# Mutating a minibinder against ribosomal protein bS6

The target was small ribosomal subunit protein bS6 from Synechocystis.

Target sequence: MLVNSYELMVILRPDLNEERVSQEVTKYQEFLTNNAAEEVSVKVWGKRRLAYQIRRFNDGIYVLFNFNGEGQQIALIERDMRLNDNVMRFLSIKLTPEKPEKEKKAKAVAVEA

Starting binder: SESYEEAKERLLKLAEEVEKTRDKELLKKFKKEFRRFILKEFSERGLEVPNIDMSNYSIEDVIDFFFTVLDYLALRAARQ

Backbone model:
């Protein structure tokens, strides 16, 4: 019923070339779309230093997905990522619905009243 | 009253001690304080708190989760 906003950070192995990174990004973007996610956006931040080094690597390729949905996508995509050797870390965060902030609330009140 | 940077540094030191000593009581203390950190920092940023049930996590899993959270918060800050 209520649509939520989600943010999914994915950290890929830093030794992937651009083509493999693009394939992984496209894979998960399509995964989200195929599982009823809406307004899917992706930002590839590129290679960044890890906040704390994973034993094998000091860097990772950071990808950030944002999407709207009811949440059924989260368990599915996380299960797939857990099995994907190219994904080192991931974190899914549900964004608190700050019901279109004050600006949107104020707008709605003015129009309706 | 503790700033994000102060809390982060404190937890980093505590994580190092947990890793070095493998002390179960210190791990319990770290989990408790890390949970408080997540609740505070995510709430302040308009984020829902992720599932933070670490009861069955190994030391390695807890520390990995801690650094994943730090990675996320750092990335989110750089976004702005």
């Amino acid at each position: 019923m209520l649509v939520n906003s989600y943010e999914l950070m994915v950290i890929l192995r830093p030794d992937l070339n651009e083509e493999r990174v693009s394939q992984e990004v496209t894979k998960y973007q399509e995964f989200l779309t195929n599982n009823a996610a809406e307004e899917v956006s992706v930002k590839v931040w590129g290679k960044r230093r890890l906040a704390y080094q994973i034993r094998r690597f000091n860097d990772g390729i950071y990808v950030l997905f944002n999407f709207n949905g009811e949440g059924q996508q989260i368990a599915l995509i996380e299960r797939d990522m857990r099995l994907n050797d190219n994904v080192m870390r991931f974190l899914s965060i549900k964004l608190t619905p700050e019901k279109p902030e004050k600006e949107k609330k104020a707008k709605a009140v003015a129009v309706e009243a | 009253s503790e700033s994000y940077e102060e809390a982060k540094e404190r937890l980093l030191k505590l994580a190092e001690e947990v890793e070095k000593t493998r002390d179960k009581e210190l791990l319990k203390k770290f989990k408790k304080e890390f949970r408080r950190f997540i609740l505070k920092e995510f709430s302040e940023r308009g984020l829902e708190v992720p599932n933070i049930d670490m009861s069955n996590y190994s030391i390695e899993d807890v520390i990995d989760f801690f650094f994943t959270v730090l990675d996320y918060l750092a990335l989110r800050a750089a976004r702005q």

All structures and changes in binding described here were predicted by computation, and none was measured.

## Helix 3 and the target's sheet

The first design, T68I, was expected to bind about as well as the start, which remained the running best. Binder Thr68, on helix 3, lay against target Arg89. Isoleucine also reached target Leu91, but the added hydrophobic contact brought no evident benefit.

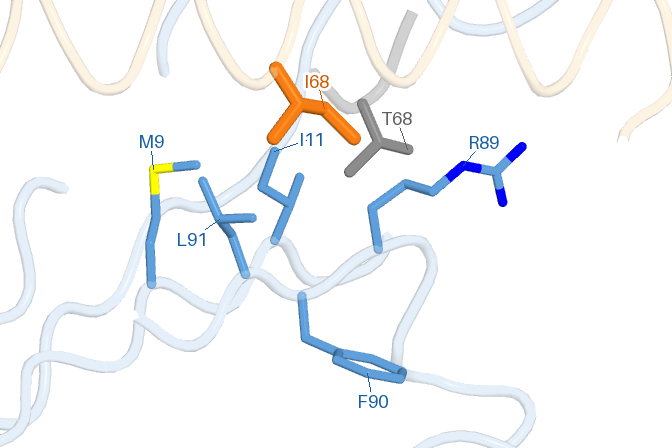
T68I near target Arg89 and Leu91, with the old side chain gray, the new one orange and target residues blue. Dashes in these pictures mark polar contacts in a single prediction; the discussion ignores those that don't recur across predictions.

Y72R was expected to make a far weaker binder and was dropped. Binder Tyr72 had hydrogen-bonded to target Glu7 while covering Met9, Leu91 and Ile93. The arginine design could not be placed reliably, perhaps because a flexible, charged side chain suited this mostly hydrophobic patch poorly.

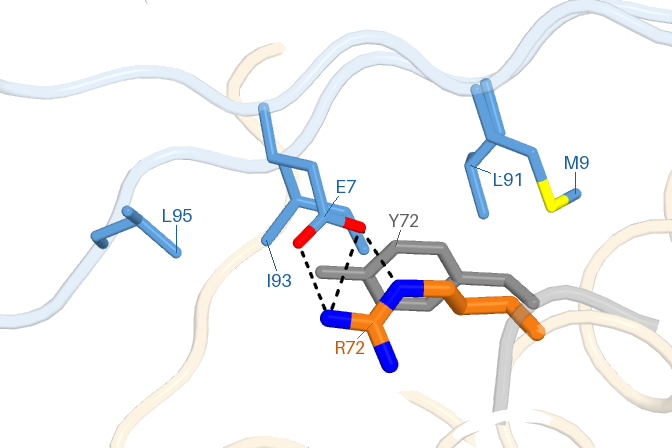
Y72R among target Glu7, Met9, Leu91 and Ile93.

## Around target Tyr52

With F67A, the expectation was a stronger binder, and this became the running best. Alanine on helix 3 still touched Tyr52 in a target loop. Binder Glu19 and Ile63 now reached that tyrosine too, although other contacts were lost, including binder Glu48's salt bridge to target Lys94. Removing the ring may have let the target loop settle closer.

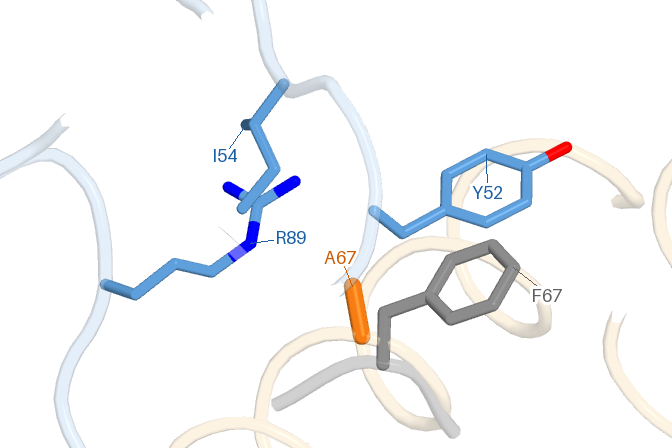
F67A beside target Tyr52, Ile54 and Arg89.

E16V left expected binding essentially unchanged and was not kept. Glutamate and valine at this helix 1 position both only grazed target Tyr52.

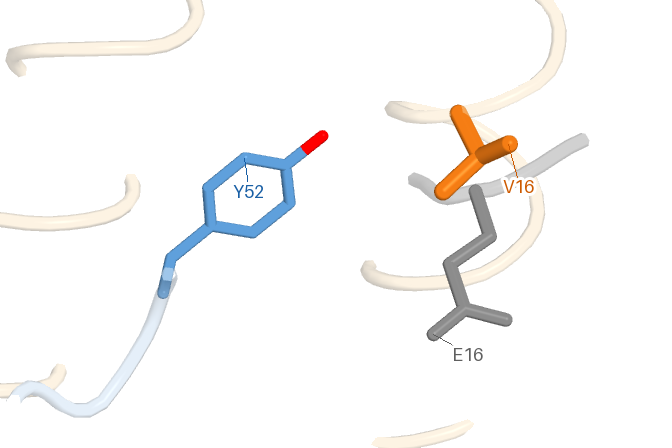
E16V near target Tyr52.

The A67M/A74E design was expected to be a weaker binder than the running best. Methionine touched target Ala51 as well as Tyr52, while binder Leu70 lost target Ala51. Binder position 74 stayed at the fringe of target Arg48. Renewed bulk at 67 was a plausible cause, but neither mutation was tested alone.

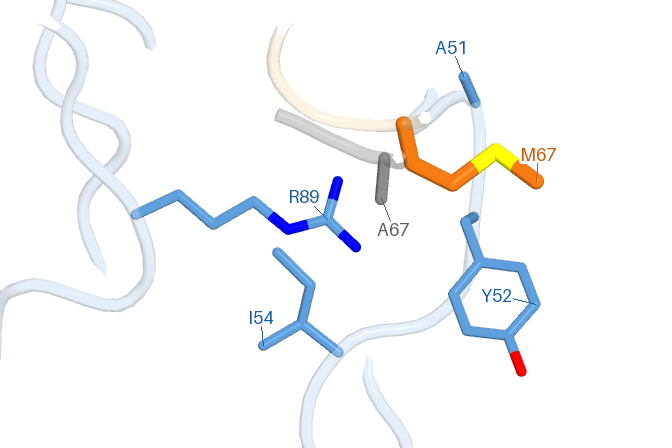
A67M beside target Ala51 and Tyr52.

## Helices 1 and 3

A far weaker binder was expected from Y72I/R79Q. Isoleucine retained target Met9 and Leu91 but lost Ile93 and the hydrogen bond to Glu7. Further along helix 3, glutamine kept target Trp45 but gave up arginine's salt bridge to Glu7. Either mutation could have contributed.

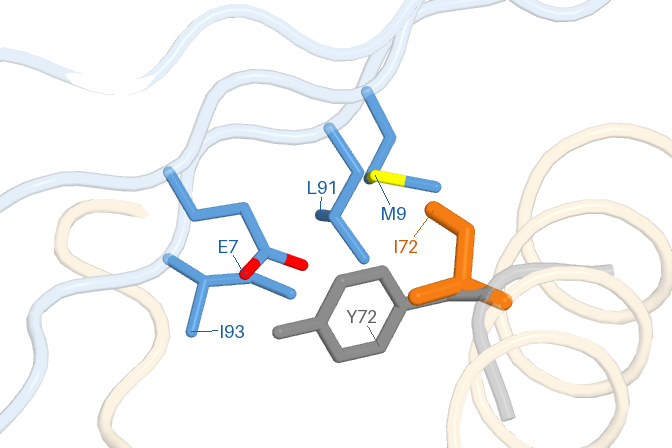
Y72I facing target Glu7, Met9, Leu91 and Ile93.

A15K was expected to give a stronger binder and joined F67A in the running best. Alanine on helix 1 had only brushed target Tyr52, and lysine found no lasting partner. A backbone hydrogen bond between binder Gly46 and target Thr96 returned while some helix 3 packing disappeared, so the contacts offered no clear explanation.

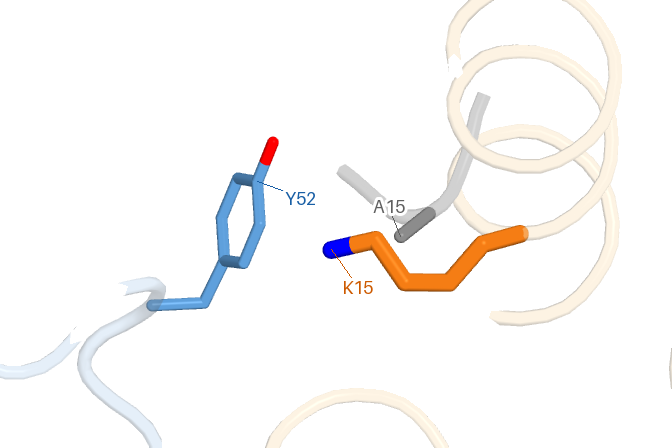
A15K with target Tyr52.

The next design, L75G, was expected to be a much weaker binder. Leucine had nestled among target Met9, Trp45, Arg48, Tyr62 and Leu64, whereas glycine scarcely reached Trp45 and Arg48. The mutation probably left this site unfilled and may also have loosened helix 3.

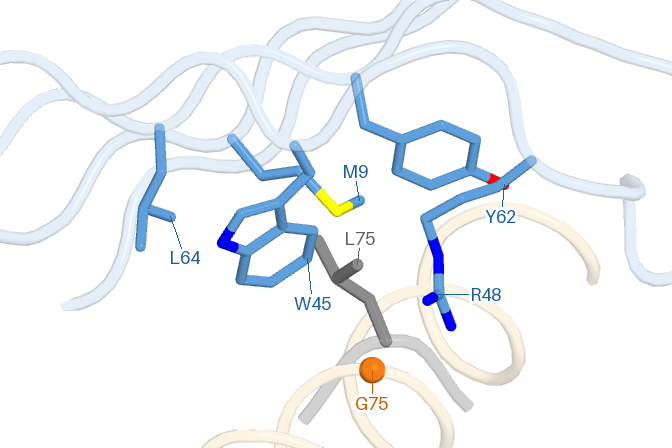
L75G amid target Met9, Trp45, Arg48, Tyr62 and Leu64.

D71Q made little difference to expected binding and was set aside. Binder Asp71 had touched target Ile11 and Tyr62, hydrogen-bonded to the Ala51 backbone and formed a salt bridge with Arg89. Glutamine traded these for a hydrogen bond to the target's Tyr52 backbone, suggesting that the charge was replaceable.

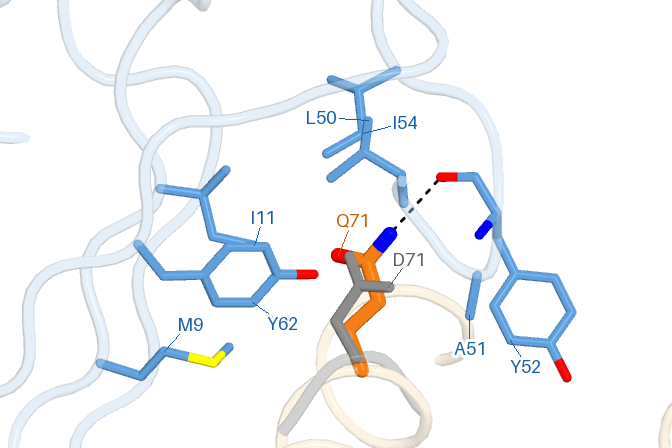
D71Q near target Ile11, Ala51, Tyr52 and Tyr62.

For Y72T/L75I, the expectation was a far weaker binder. Threonine lost the tyrosine's contacts with target Glu7 and Ile93, and isoleucine retained only target Arg48 and Tyr62 from the leucine's site. Both new residues branch close to the backbone, which may have suited helix 3 poorly, but their effects were not separated.

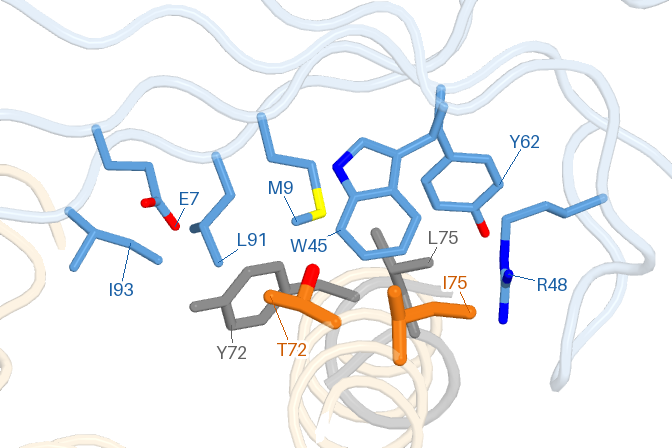
Y72T/L75I facing target Glu7, Met9, Trp45, Tyr62 and Leu91.

## The binder's loop and flanking helices

P50Y was expected to be neither a stronger nor a weaker binder, and the running best stood. Proline in the binder's loop had rested on target Ile93. Tyrosine instead met target Ile74 and Ser92, with a backbone hydrogen bond to the latter, in an apparently even exchange.

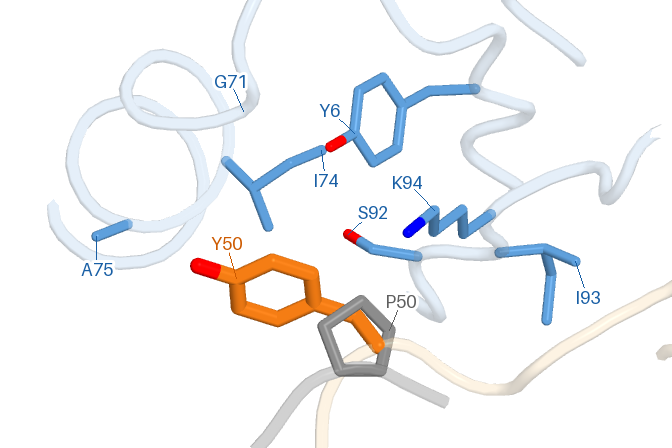
P50Y near target Ile74, Ser92 and Ile93.

D71S/A74G yielded what was expected to be a much weaker binder. Serine hydrogen-bonded to target Tyr62 but lost the links to the Ala51 backbone and Arg89, and the binder shifted. Glycine, like alanine, hardly touched target Arg48. Lost anchoring, a more flexible helix or both could have been responsible.

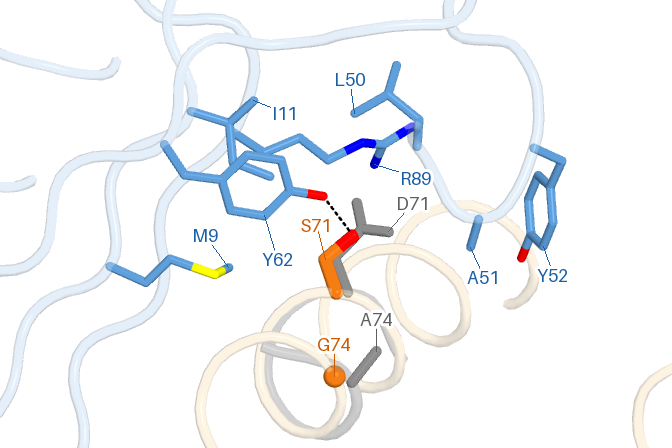
D71S/A74G with target Met9, Ala51, Tyr62 and Arg89.

A weaker binder was expected from F42I. Both side chains at this helix 2 position touched target Ile93, so the contacts did not explain the decline. The ring may have better supported the binder's own fold.

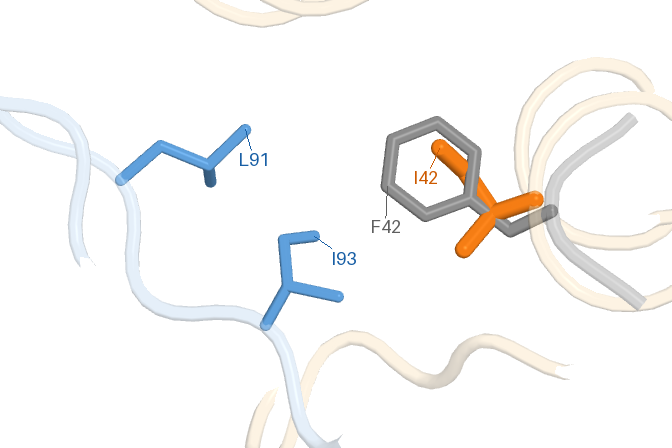
F42I beside target Leu91 and Ile93.

## Along helix 3 and back to the loop

The D71N/R79M design was expected to be a stronger binder and became the running best. Asparagine hydrogen-bonded to the backbone of target Ala51 and now Tyr52, while methionine lay against target Trp45 and added Leu64. The old residues' salt bridges were gone, but binder Lys8 and Asp64 gained hydrogen bonds to target Tyr52 and the Arg55 backbone, respectively. An amide may have suited the loop backbone and methionine the hydrophobic patch, though neither could be credited alone.

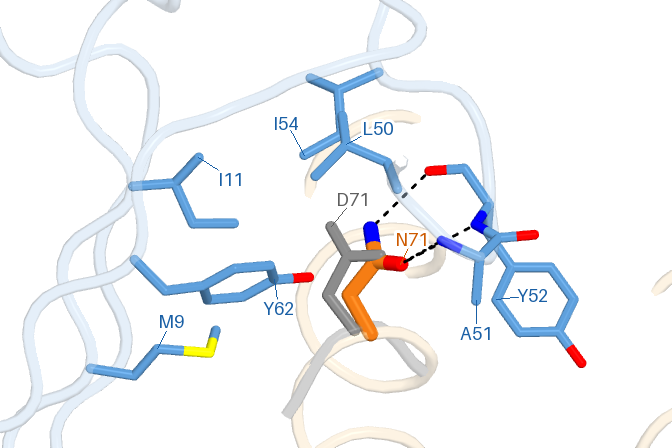
D71N beside target Leu50, Ala51 and Tyr52.

L47F/L75N was expected to be a far weaker binder. Phenylalanine in the binder's loop kept target Ile93 and added Leu95. Asparagine hydrogen-bonded to target Arg48 and Tyr62 but lost the leucine's contact with Trp45. Polar bonds may have been a poor substitute for hydrophobic packing, although the loop mutation could also have hurt.

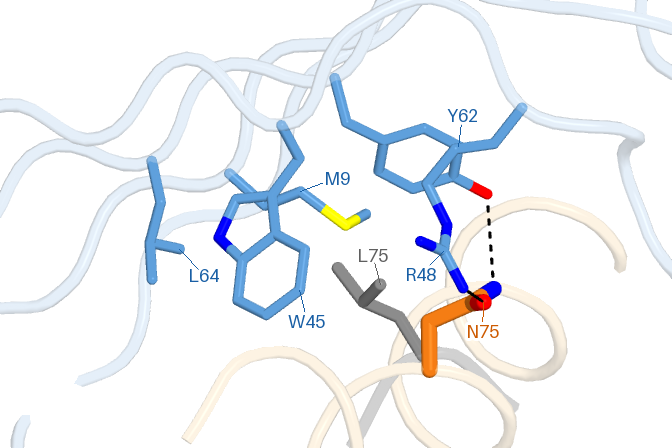
L75N among target Trp45, Arg48 and Tyr62.

With P50D/A67Y came the expectation of a weaker binder. Aspartate lost the proline's contact with target Ile93 and found no stable replacement. Tyrosine pressed on target Tyr52, which alanine by then only skimmed, and the hydrogen bonds from binder Lys8 and Asp64 disappeared. This fitted crowding at binder position 67 without isolating it.

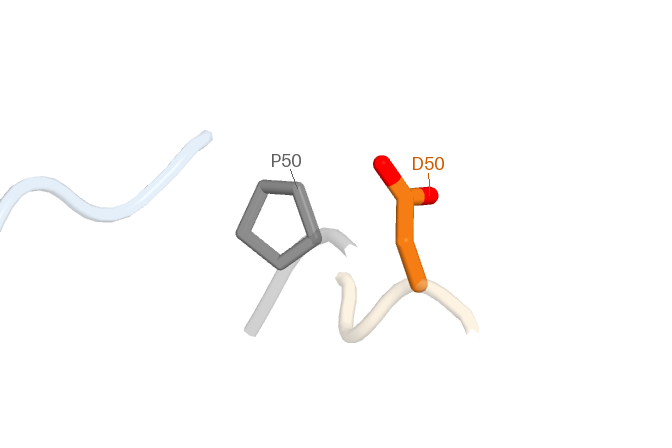
P50D, with the old binder laid onto the new pose and no target residue close enough to draw.

L47I was expected to produce a much weaker binder. Isoleucine still touched target Ile93, and binder Phe42 regained that contact, but binder Val49 and Val69 both lost target Leu91. Moving the side chain's branch may have disturbed packing between the binder's loop and helix 3.

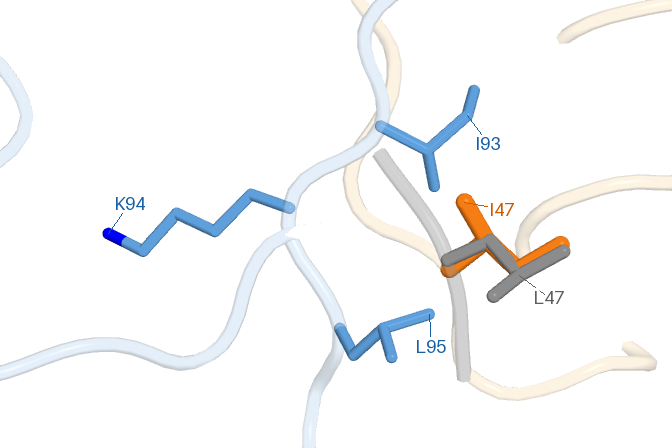
L47I beside target Ile93, Lys94 and Leu95.

## The whole interface

The best design overall carried A15K/F67A/D71N/R79M. It had a confidently predicted interface and was expected to be a far stronger binder than the start.

Final binder: SESYEEAKERLLKLKEEVEKTRDKELLKKFKKEFRRFILKEFSERGLEVPNIDMSNYSIEDVIDFFATVLNYLALRAAMQ

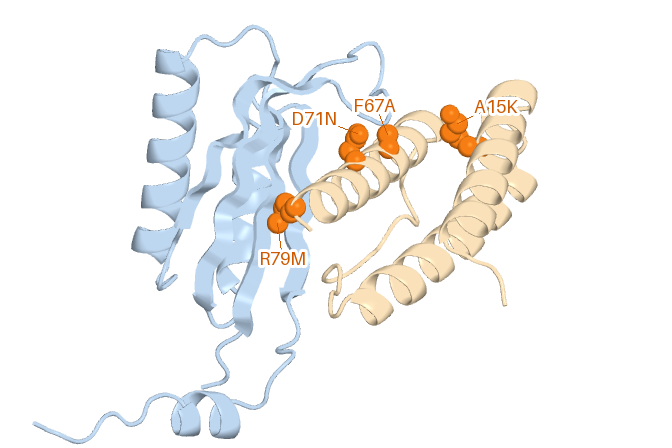
The final complex, with the target pale blue, the binder pale orange and side chains differing from the start as orange spheres.

The predictions favored a helix laying large, mostly hydrophobic side chains across the target's sheet. Binder Tyr72 covered target Met9, Leu91 and Ile93 while hydrogen-bonding to Glu7, and binder Leu75 sat against target Trp45 and Tyr62. Every design that replaced either, alone or with another mutation, was expected to be a far weaker binder.

Beside the target's Tyr52 loop, the predictions favored a small residue at binder position 67 and a side chain at 71 able to hydrogen-bond to the target backbone. Asparagine there was favored together with methionine at 79, facing target Trp45 and Leu64. Near target Leu91 and Ile93, binder Phe42 and Leu47 were each preferred to isoleucine. Binder Lys15 was favored for reasons that remained unclear.

The predictions argued against bulk at binder position 67, glycine within helix 3 and a polar residue at 75, although much of that evidence came from paired mutations. Extra contacts alone, as with T68I, did not ensure stronger predicted binding.